# Designing a minibinder for a Staphylococcus HNH endonuclease family protein

Target, an HNH endonuclease family protein from Staphylococcus: MSDNQTIQYAKQLRISKSDGKKIRYILKTIYDLAFGNEMIVNSNTQYVNLEHILPQNPKEDSTWLKTFDKKTLDDYINSLGNLTLILGKKNSSLGNKEFYEKRVLLKESKISQNHEIADNDSWGKKEIEDRTEYLANKIIQIWKKN

Starting binder: QSEETKRQIEEARRKAEDFMRRLRSREGDSSEDSDEAEELAELFLRRAREAKKRGNDELYRPVAPLALAIVLAIMRAMADQ

Predicted complex (target, then binder):
Amino acid sequence: MSDNQTIQYAKQLRISKSDGKKIRYILKTIYDLAFGNEMIVNSNTQYVNLEHILPQNPKEDSTWLKTFDKKTLDDYINSLGNLTLILGKKNSSLGNKEFYEKRVLLKESKISQNHEIADNDSWGKKEIEDRTEYLANKIIQIWKKN
Amino acid sequence: QSEETKRQIEEARRKAEDFMRRLRSREGDSSEDSDEAEELAELFLRRAREAKKRGNDELYRPVAPLALAIVLAIMRAMADQ
Repeated sequence: MSDNQTIQYAKQLRISKSDGKKIRYILKTIYDLAFGNEMIVNSNTQYVNLEHILPQNPKEDSTWLKTFDKKTLDDYINSLGNLTLILGKKNSSLGNKEFYEKRVLLKESKISQNHEIADNDSWGKKEIEDRTEYLANKIIQIWKKN
Repeated sequence: QSEETKRQIEEARRKAEDFMRRLRSREGDSSEDSDEAEELAELFLRRAREAKKRGNDELYRPVAPLALAIVLAIMRAMADQ
């Protein structure tokens, strides 16, 4: 598969409810191979949970709903670049916290990729699209090394 | 040791190729595909952990392309839905 096809497939991904295991596999594989994040491998007492940075149920008065148009909200919620992994109890979530609140918890995460998410000052369309392409480029880089 | 490493890599390759073939031929049964993707993830992660415990980066490195081939197959299948 060409580099351009990889990027286009990543940009086209929209996550359904049944896709959780597939997305966890995708992110876990990228994180393990690109960043050497061995904490994911050692999860006997902690679960690796899928986290939506732009939350699935934003509060009505949130910055989220001021930033995202309701017509496209679900597309961004379910885009690859809006997803990460967090460690914790089964089905743990950061919920519908504002990004400035999520940043604090992500900065302290043992998953180093979450520190990069927390480095952003805000989390909007650009950040989601940039991260989607970033993850696709990581896949390409790993392919070329191997 | 080297022979066991080669057998483990070939088995992982065969399983990944079989999975990718079935994924391409299936008509949108994402539940079964999701379970198989998780099984393959567990297989690759177990092999990587075993290789690291034994100081055998040679086993870990050949497994990476197989893991990524599954990632790409899943991404394509999801995009084609």

Every structure and every effect on binding described here is a computer prediction, not a measurement.

## Variant 1

Q: What does Asp80→Lys do at the end of the binder's helix 3?

A: Computed binding probably goes down, so the starting binder remains the working design. Asp80 has no steady target contact, and the variant cannot be placed reliably. The contacts offer no explanation.

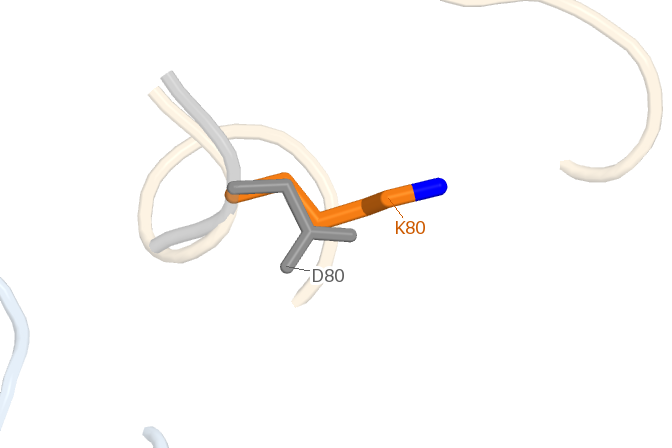
Asp80→Lys, with old side chains gray, new ones orange and target residues blue in the close-ups, though none is near enough to draw here. The close-ups each come from a single predicted structure, whose polar contacts are dashed; the description keeps to bonds found in a majority of the models.

## Variant 2

Q: What follows from Glu38→Tyr/Arg49→Met/Ile74→Trp?

A: Predicted affinity decreases sharply. The binder's Glu38 forms salt bridges with target Lys21 and Arg24, Ile74 rests on target Lys22, Tyr25 and Ile26, and Arg49 has no steady partner. No dependable pose emerges. Lost charge pairing or crowding by tryptophan could each be responsible.

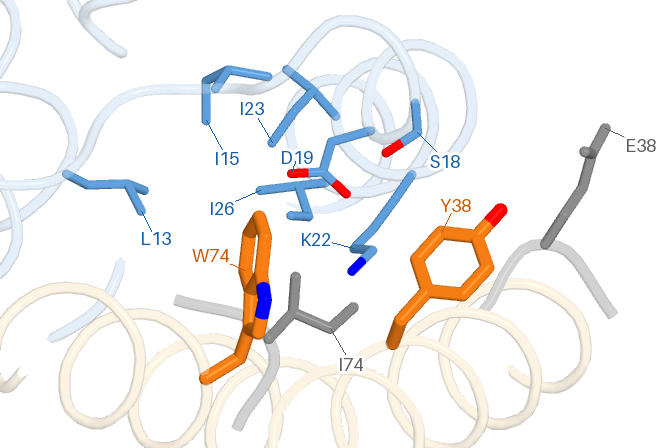
Ile74→Trp/Glu38→Tyr, with target residues including Asp19, Lys22 and Ile26.

## Variant 3

Q: How does Lys52→Asp/Leu68→Tyr fare?

A: The modelled interaction gets weaker. Lys52 pairs with the target's Glu38, while Leu68 sits against target Ile139, Ile142 and Trp143. The new arrangement is uncertain, but aspartate would face a like charge, and tyrosine may be too large for that hydrophobic patch.

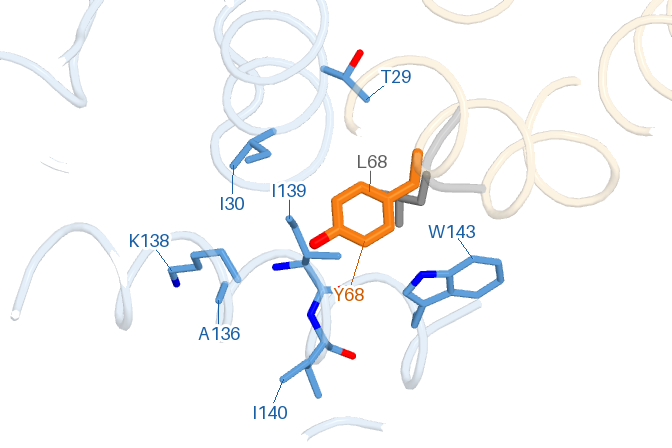
Leu68→Tyr overlaid on the working design's pose, with target residues including Thr29, Ile139 and Trp143.

## Variant 4

Q: What about Asp35→Tyr/Arg61→Asn/Leu68→Ala/Val71→Ala?

A: Computed binding goes up substantially, and this becomes the working design. Ala68 keeps target Ile142 and Trp143 but leaves Ile139. Ala71 only grazes target Tyr25 and Ile26, where valine pressed on both and on Thr29. Tyr35 gives up the salt bridge to target Lys21, and position 61 still has no steady contact.

Elsewhere, binder Tyr60 gains a hydrogen bond to the backbone of target Leu33, which Ala64 releases. Smaller side chains may let helix 3 settle better, although no swap can be credited alone.

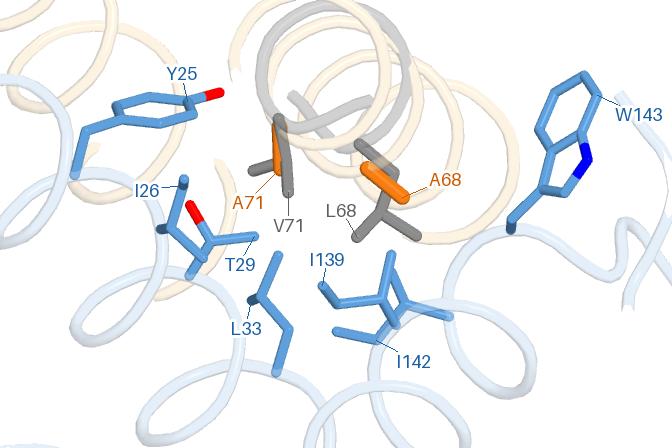
Leu68→Ala/Val71→Ala, with target residues including Tyr25, Ile26, Ile142 and Trp143.

## Variant 5

Q: Where does Arg49→Lys/Ala79→Glu/Asp80→Leu lead?

A: To a far weaker modelled interaction, with no trustworthy pose. In the working design, Arg49 forms a salt bridge with target Asp32, Ala79 lies against target Tyr9 and Gln12, and Asp80 brushes Tyr9. Lysine keeps the charge but has less reach, and glutamate may fit poorly in alanine's space.

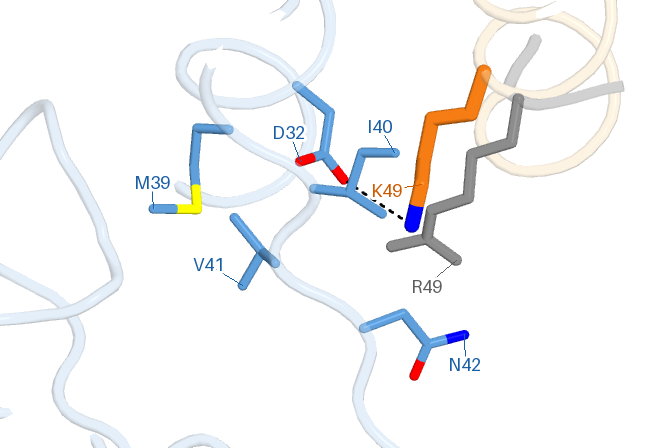
Arg49→Lys, with target residues including Asp32, Met39 and Ile40.

## Variant 6

Q: What happens with Met78→Ile in helix 3?

A: Predicted affinity increases, and the swap is carried forward. Methionine touches target Leu13, Lys22 and Ile23; isoleucine keeps the first two and trades Ile23 for Asp19. The gain comes despite losing the binder's Tyr60 hydrogen bond. A shorter, less flexible hydrophobic side chain plausibly suits this spot.

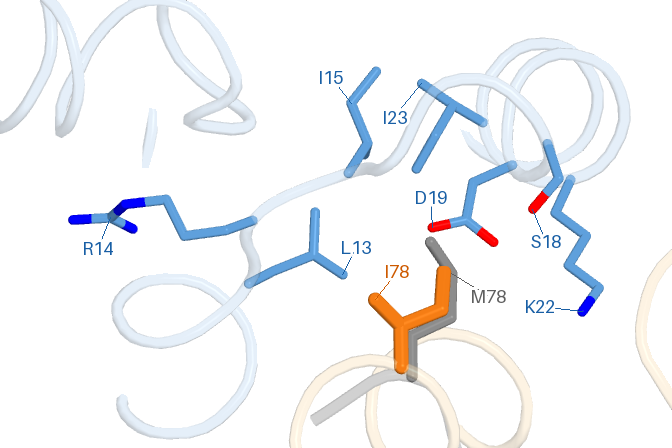
Met78→Ile, with target residues including Leu13, Asp19, Lys22 and Ile23.

## Variant 7

Q: How does the binder respond to Leu40→Val/Ala71→Pro?

A: Computed binding goes down steeply, and the pose becomes unreliable. Leu40 has no steady target contact, whereas Ala71 now rests on target Tyr25. Proline lacks the backbone NH that a helix needs, so distortion of helix 3 is a likely cause, though valine may contribute.

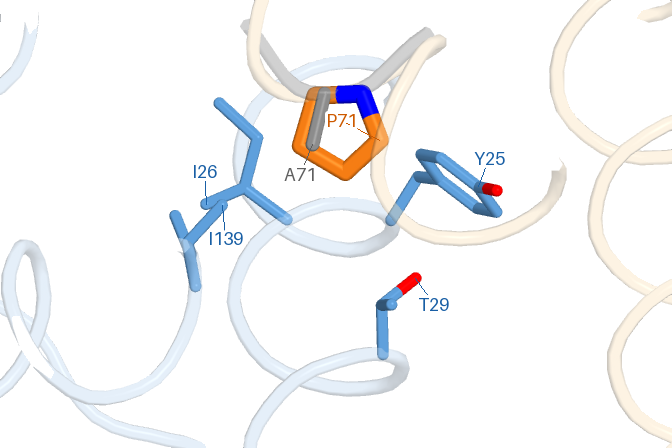
Ala71→Pro, with target Tyr25, Ile26, Thr29 and Ile139.

## Variant 8

Q: What is the effect of Asn61→Ser in helix 3?

A: The modelled interaction gets weaker. Asparagine lightly touches target Lys145 and Asn146, while the shorter serine reaches only Asn146. Reach may matter here, but such faint contacts are a thin explanation.

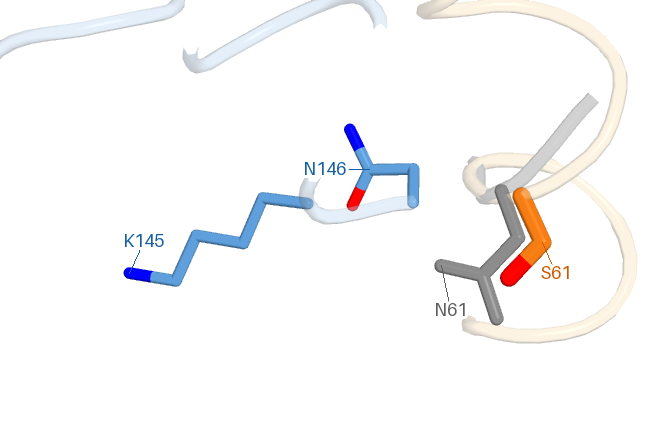
Asn61→Ser, with target Lys145 and Asn146.

## Variant 9

Q: What comes of Ser34→Gly/Pro65→Gly?

A: A large increase in predicted affinity makes this the working design. Ser34 hydrogen-bonds to the backbone of target Ser18 and leans on Lys21, whereas Gly34 just skims Lys21 and Lys22. Pro65 presses on target Trp143 and Asn146, which Gly65 only brushes. Binder Ala48 and Arg49 also loosen from target Leu33 and Asp32, respectively.

These losses do not explain the gain. Removing bulk or freeing the backbone may help the helices seat themselves.

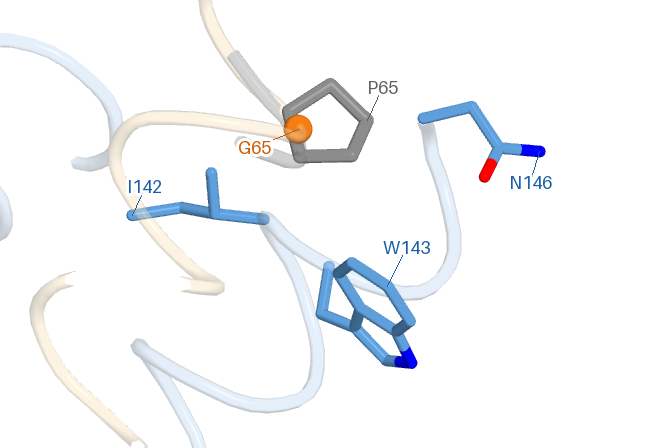
Pro65→Gly, with target Ile142, Trp143 and Asn146.

## Variant 10

Q: What does Ala67→Arg/Ala69→Ser/Asp80→Lys bring?

A: Computed binding goes down. Ala67 makes a backbone hydrogen bond to target Tyr25; Arg67 instead meets target Leu33 and forms a salt bridge with Asp32. Ser69 loosens alanine's hold on target Trp143, and position 80 still skims Tyr9.

Binder Ala64 and Ala71 gain contacts with target Leu33 and Thr29, but Leu45 comes away from target Lys28, Thr29 and Asp32. The salt bridge may come at the price of displacing helix 2.

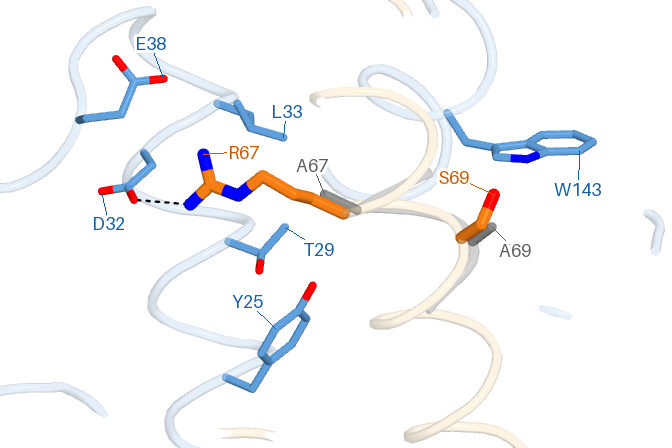
Ala67→Arg/Ala69→Ser, with target residues including Tyr25, Asp32, Leu33 and Trp143.

## Variant 11

Q: How does Ala41→Gln/Ala48→Trp/Arg76→Val turn out?

A: Predicted affinity decreases greatly, with no settled placement. Ala41 sits on target Tyr25, Ala48 is close to target Leu33, and Arg76 lies along target Tyr9. Enlarging the alanines could push helix 2 away, while valine may fall short of Tyr9.

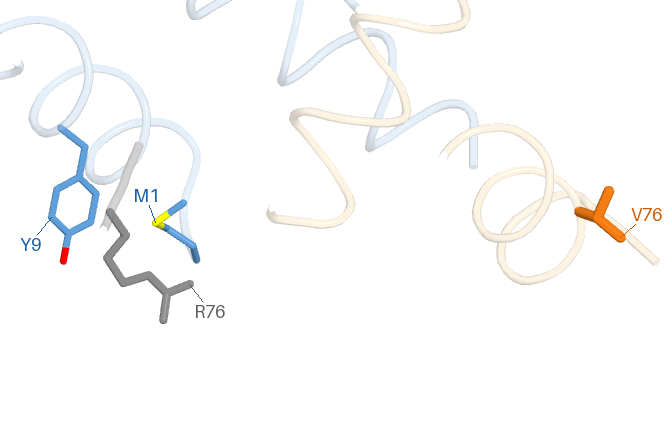
Arg76→Val overlaid on the working design's pose, with target Met1 and Tyr9.

## Variant 12

Q: And Ala69→Asn/Ile70→Val/Ala71→Gln/Met75→Asn, all in helix 3?

A: The modelled interaction gets much weaker. Ala69 contacts target Trp143, Ile70 and Ala71 contact Tyr25, and Met75 lies among Tyr9, Ala10, Leu13 and Ile139. The variant's pose is unresolved, but putting polar amides against this largely hydrophobic surface is probably costly.

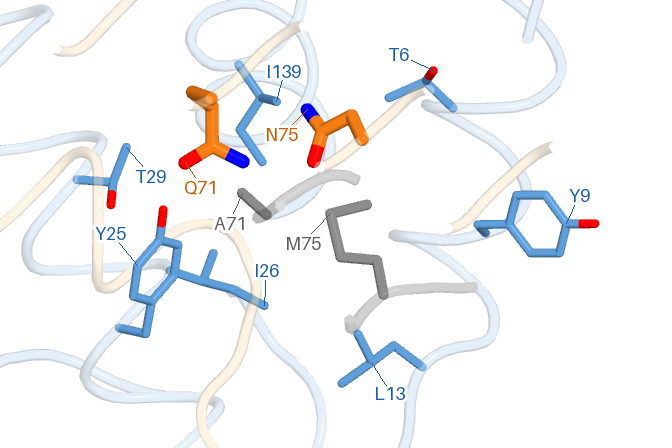
Met75→Asn/Ala71→Gln overlaid on the working design's pose, with target residues including Tyr9, Leu13, Tyr25 and Ile139.

## Variant 13

Q: What results from Ala41→Thr/Ala64→Thr/Ile70→Phe/Ala79→Leu?

A: Computed binding goes down markedly, and the model cannot dock the variant with confidence. Ala41 and Ile70 both meet target Tyr25, Ala79 meets Tyr9, and Ala64 grazes Leu33, Ile142 and Asn146. Every swap adds bulk, so crowding is plausible, although its source cannot be singled out.

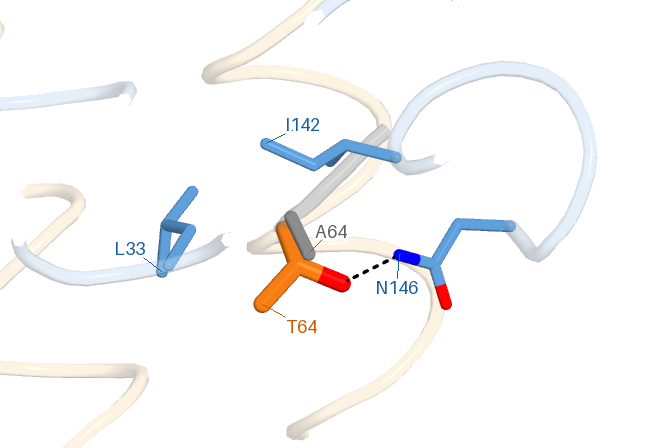
Ala64→Thr, with target Leu33, Ile142 and Asn146.

## Variant 14

Q: What does Ala67→Arg do by itself?

A: Predicted affinity decreases sharply. Alanine's backbone hydrogen-bonds to target Tyr25, and with arginine no credible pose is found. The swap alone is therefore damaging in the model, perhaps because a long side chain cannot fit so near the target. Why variant 10 suffers less is unclear.

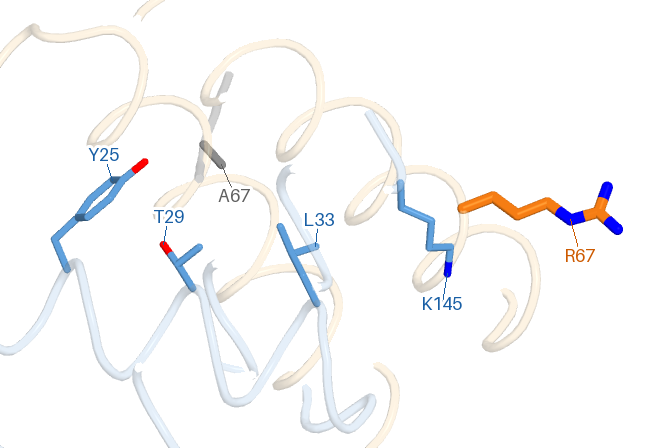
Ala67→Arg overlaid on the working design's pose, with target Tyr25, Thr29, Leu33 and Lys145.

## Variant 15

Q: What about Pro62→Ala/Ala69→Ser?

A: Computed binding stays about level, and the working design is unchanged. Position 62 has no steady contact either way, and Ser69 again touches target Trp143 only lightly. Binder Asp33 and Asn61 pick up target Lys22 and Asn146, while Met75 loses Tyr9. Serine seems tolerable at 69, at least in this pairing.

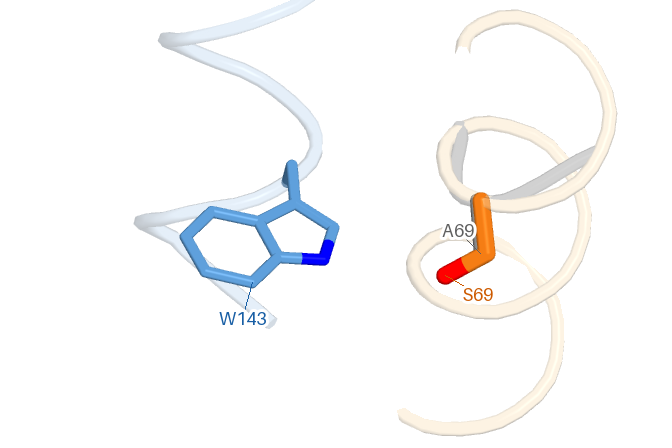
Ala69→Ser, with target Trp143.

## Variant 16

Q: How does Leu72→Ile/Met75→Ile/Gln81→Arg fare?

A: The modelled interaction gets stronger, and these swaps are kept. Ile72 retains target Thr6, Ile139 and Trp143 but leaves Met1. Ile75 retains target Tyr9, Ala10 and Leu13, while Ile139 passes to binder Ala71. In the terminal loop, glutamine only grazes target Asp19, whereas Arg81 forms a salt bridge with it, albeit near the like-charged Lys22.

Binder Asp33 and Asn61 also gain target Lys22 and Asn146. Compact hydrophobic packing and the new charge pair may both contribute.

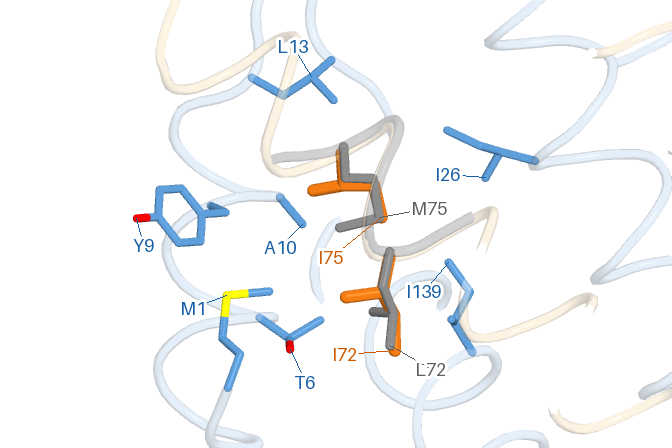
Met75→Ile/Leu72→Ile, with target residues including Thr6, Tyr9, Leu13 and Ile139.

## What this target wants

The best design combines the swaps of variants 4, 6, 9 and 16. Its interface is confidently modelled, and its predicted affinity is far above the starting binder's.

Final binder: QSEETKRQIEEARRKAEDFMRRLRSREGDSSEDGYEAEELAELFLRRAREAKKRGNDELYNPVAGLAAAIAIAIIRAIADR

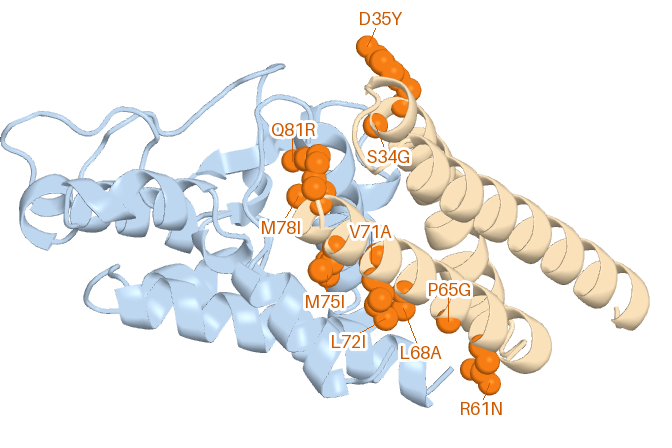
The final complex, with the target pale blue, the binder pale orange and side chains that differ from the start as orange spheres.

The predictions favor a helix 3 that carries the interface with small and medium hydrophobic residues. Isoleucines at binder positions 70, 72, 74, 75 and 78 cover a surface that includes target Tyr9, Leu13, Tyr25, Ile26, Ile139 and Trp143. Small side chains suit the close approaches: Ala67 at target Tyr25, and Gly65, Ala68 and Ala71 by the target's C-terminal end. Most of these preferences come from grouped swaps; only Ile78, Ala67 and Asn61 are supported by clear single-swap comparisons.

On helix 2, the favored design has Gly34, keeps Ala41 against target Tyr25, and holds Leu45 against target Lys28, Thr29, Asp32 and Leu33. Charges pair at the margins, binder Glu38 with target Arg24 and binder Arg81 with target Asp19.

The predictions argue against arginine at 67 and serine at 61. Less directly, they discourage added bulk at 41, 68 and 74, proline at 71, and polar amides on the hydrophobic face of helix 3. An extra contact is not enough reason for a swap, since the largest computed gains come with smaller side chains at the interface.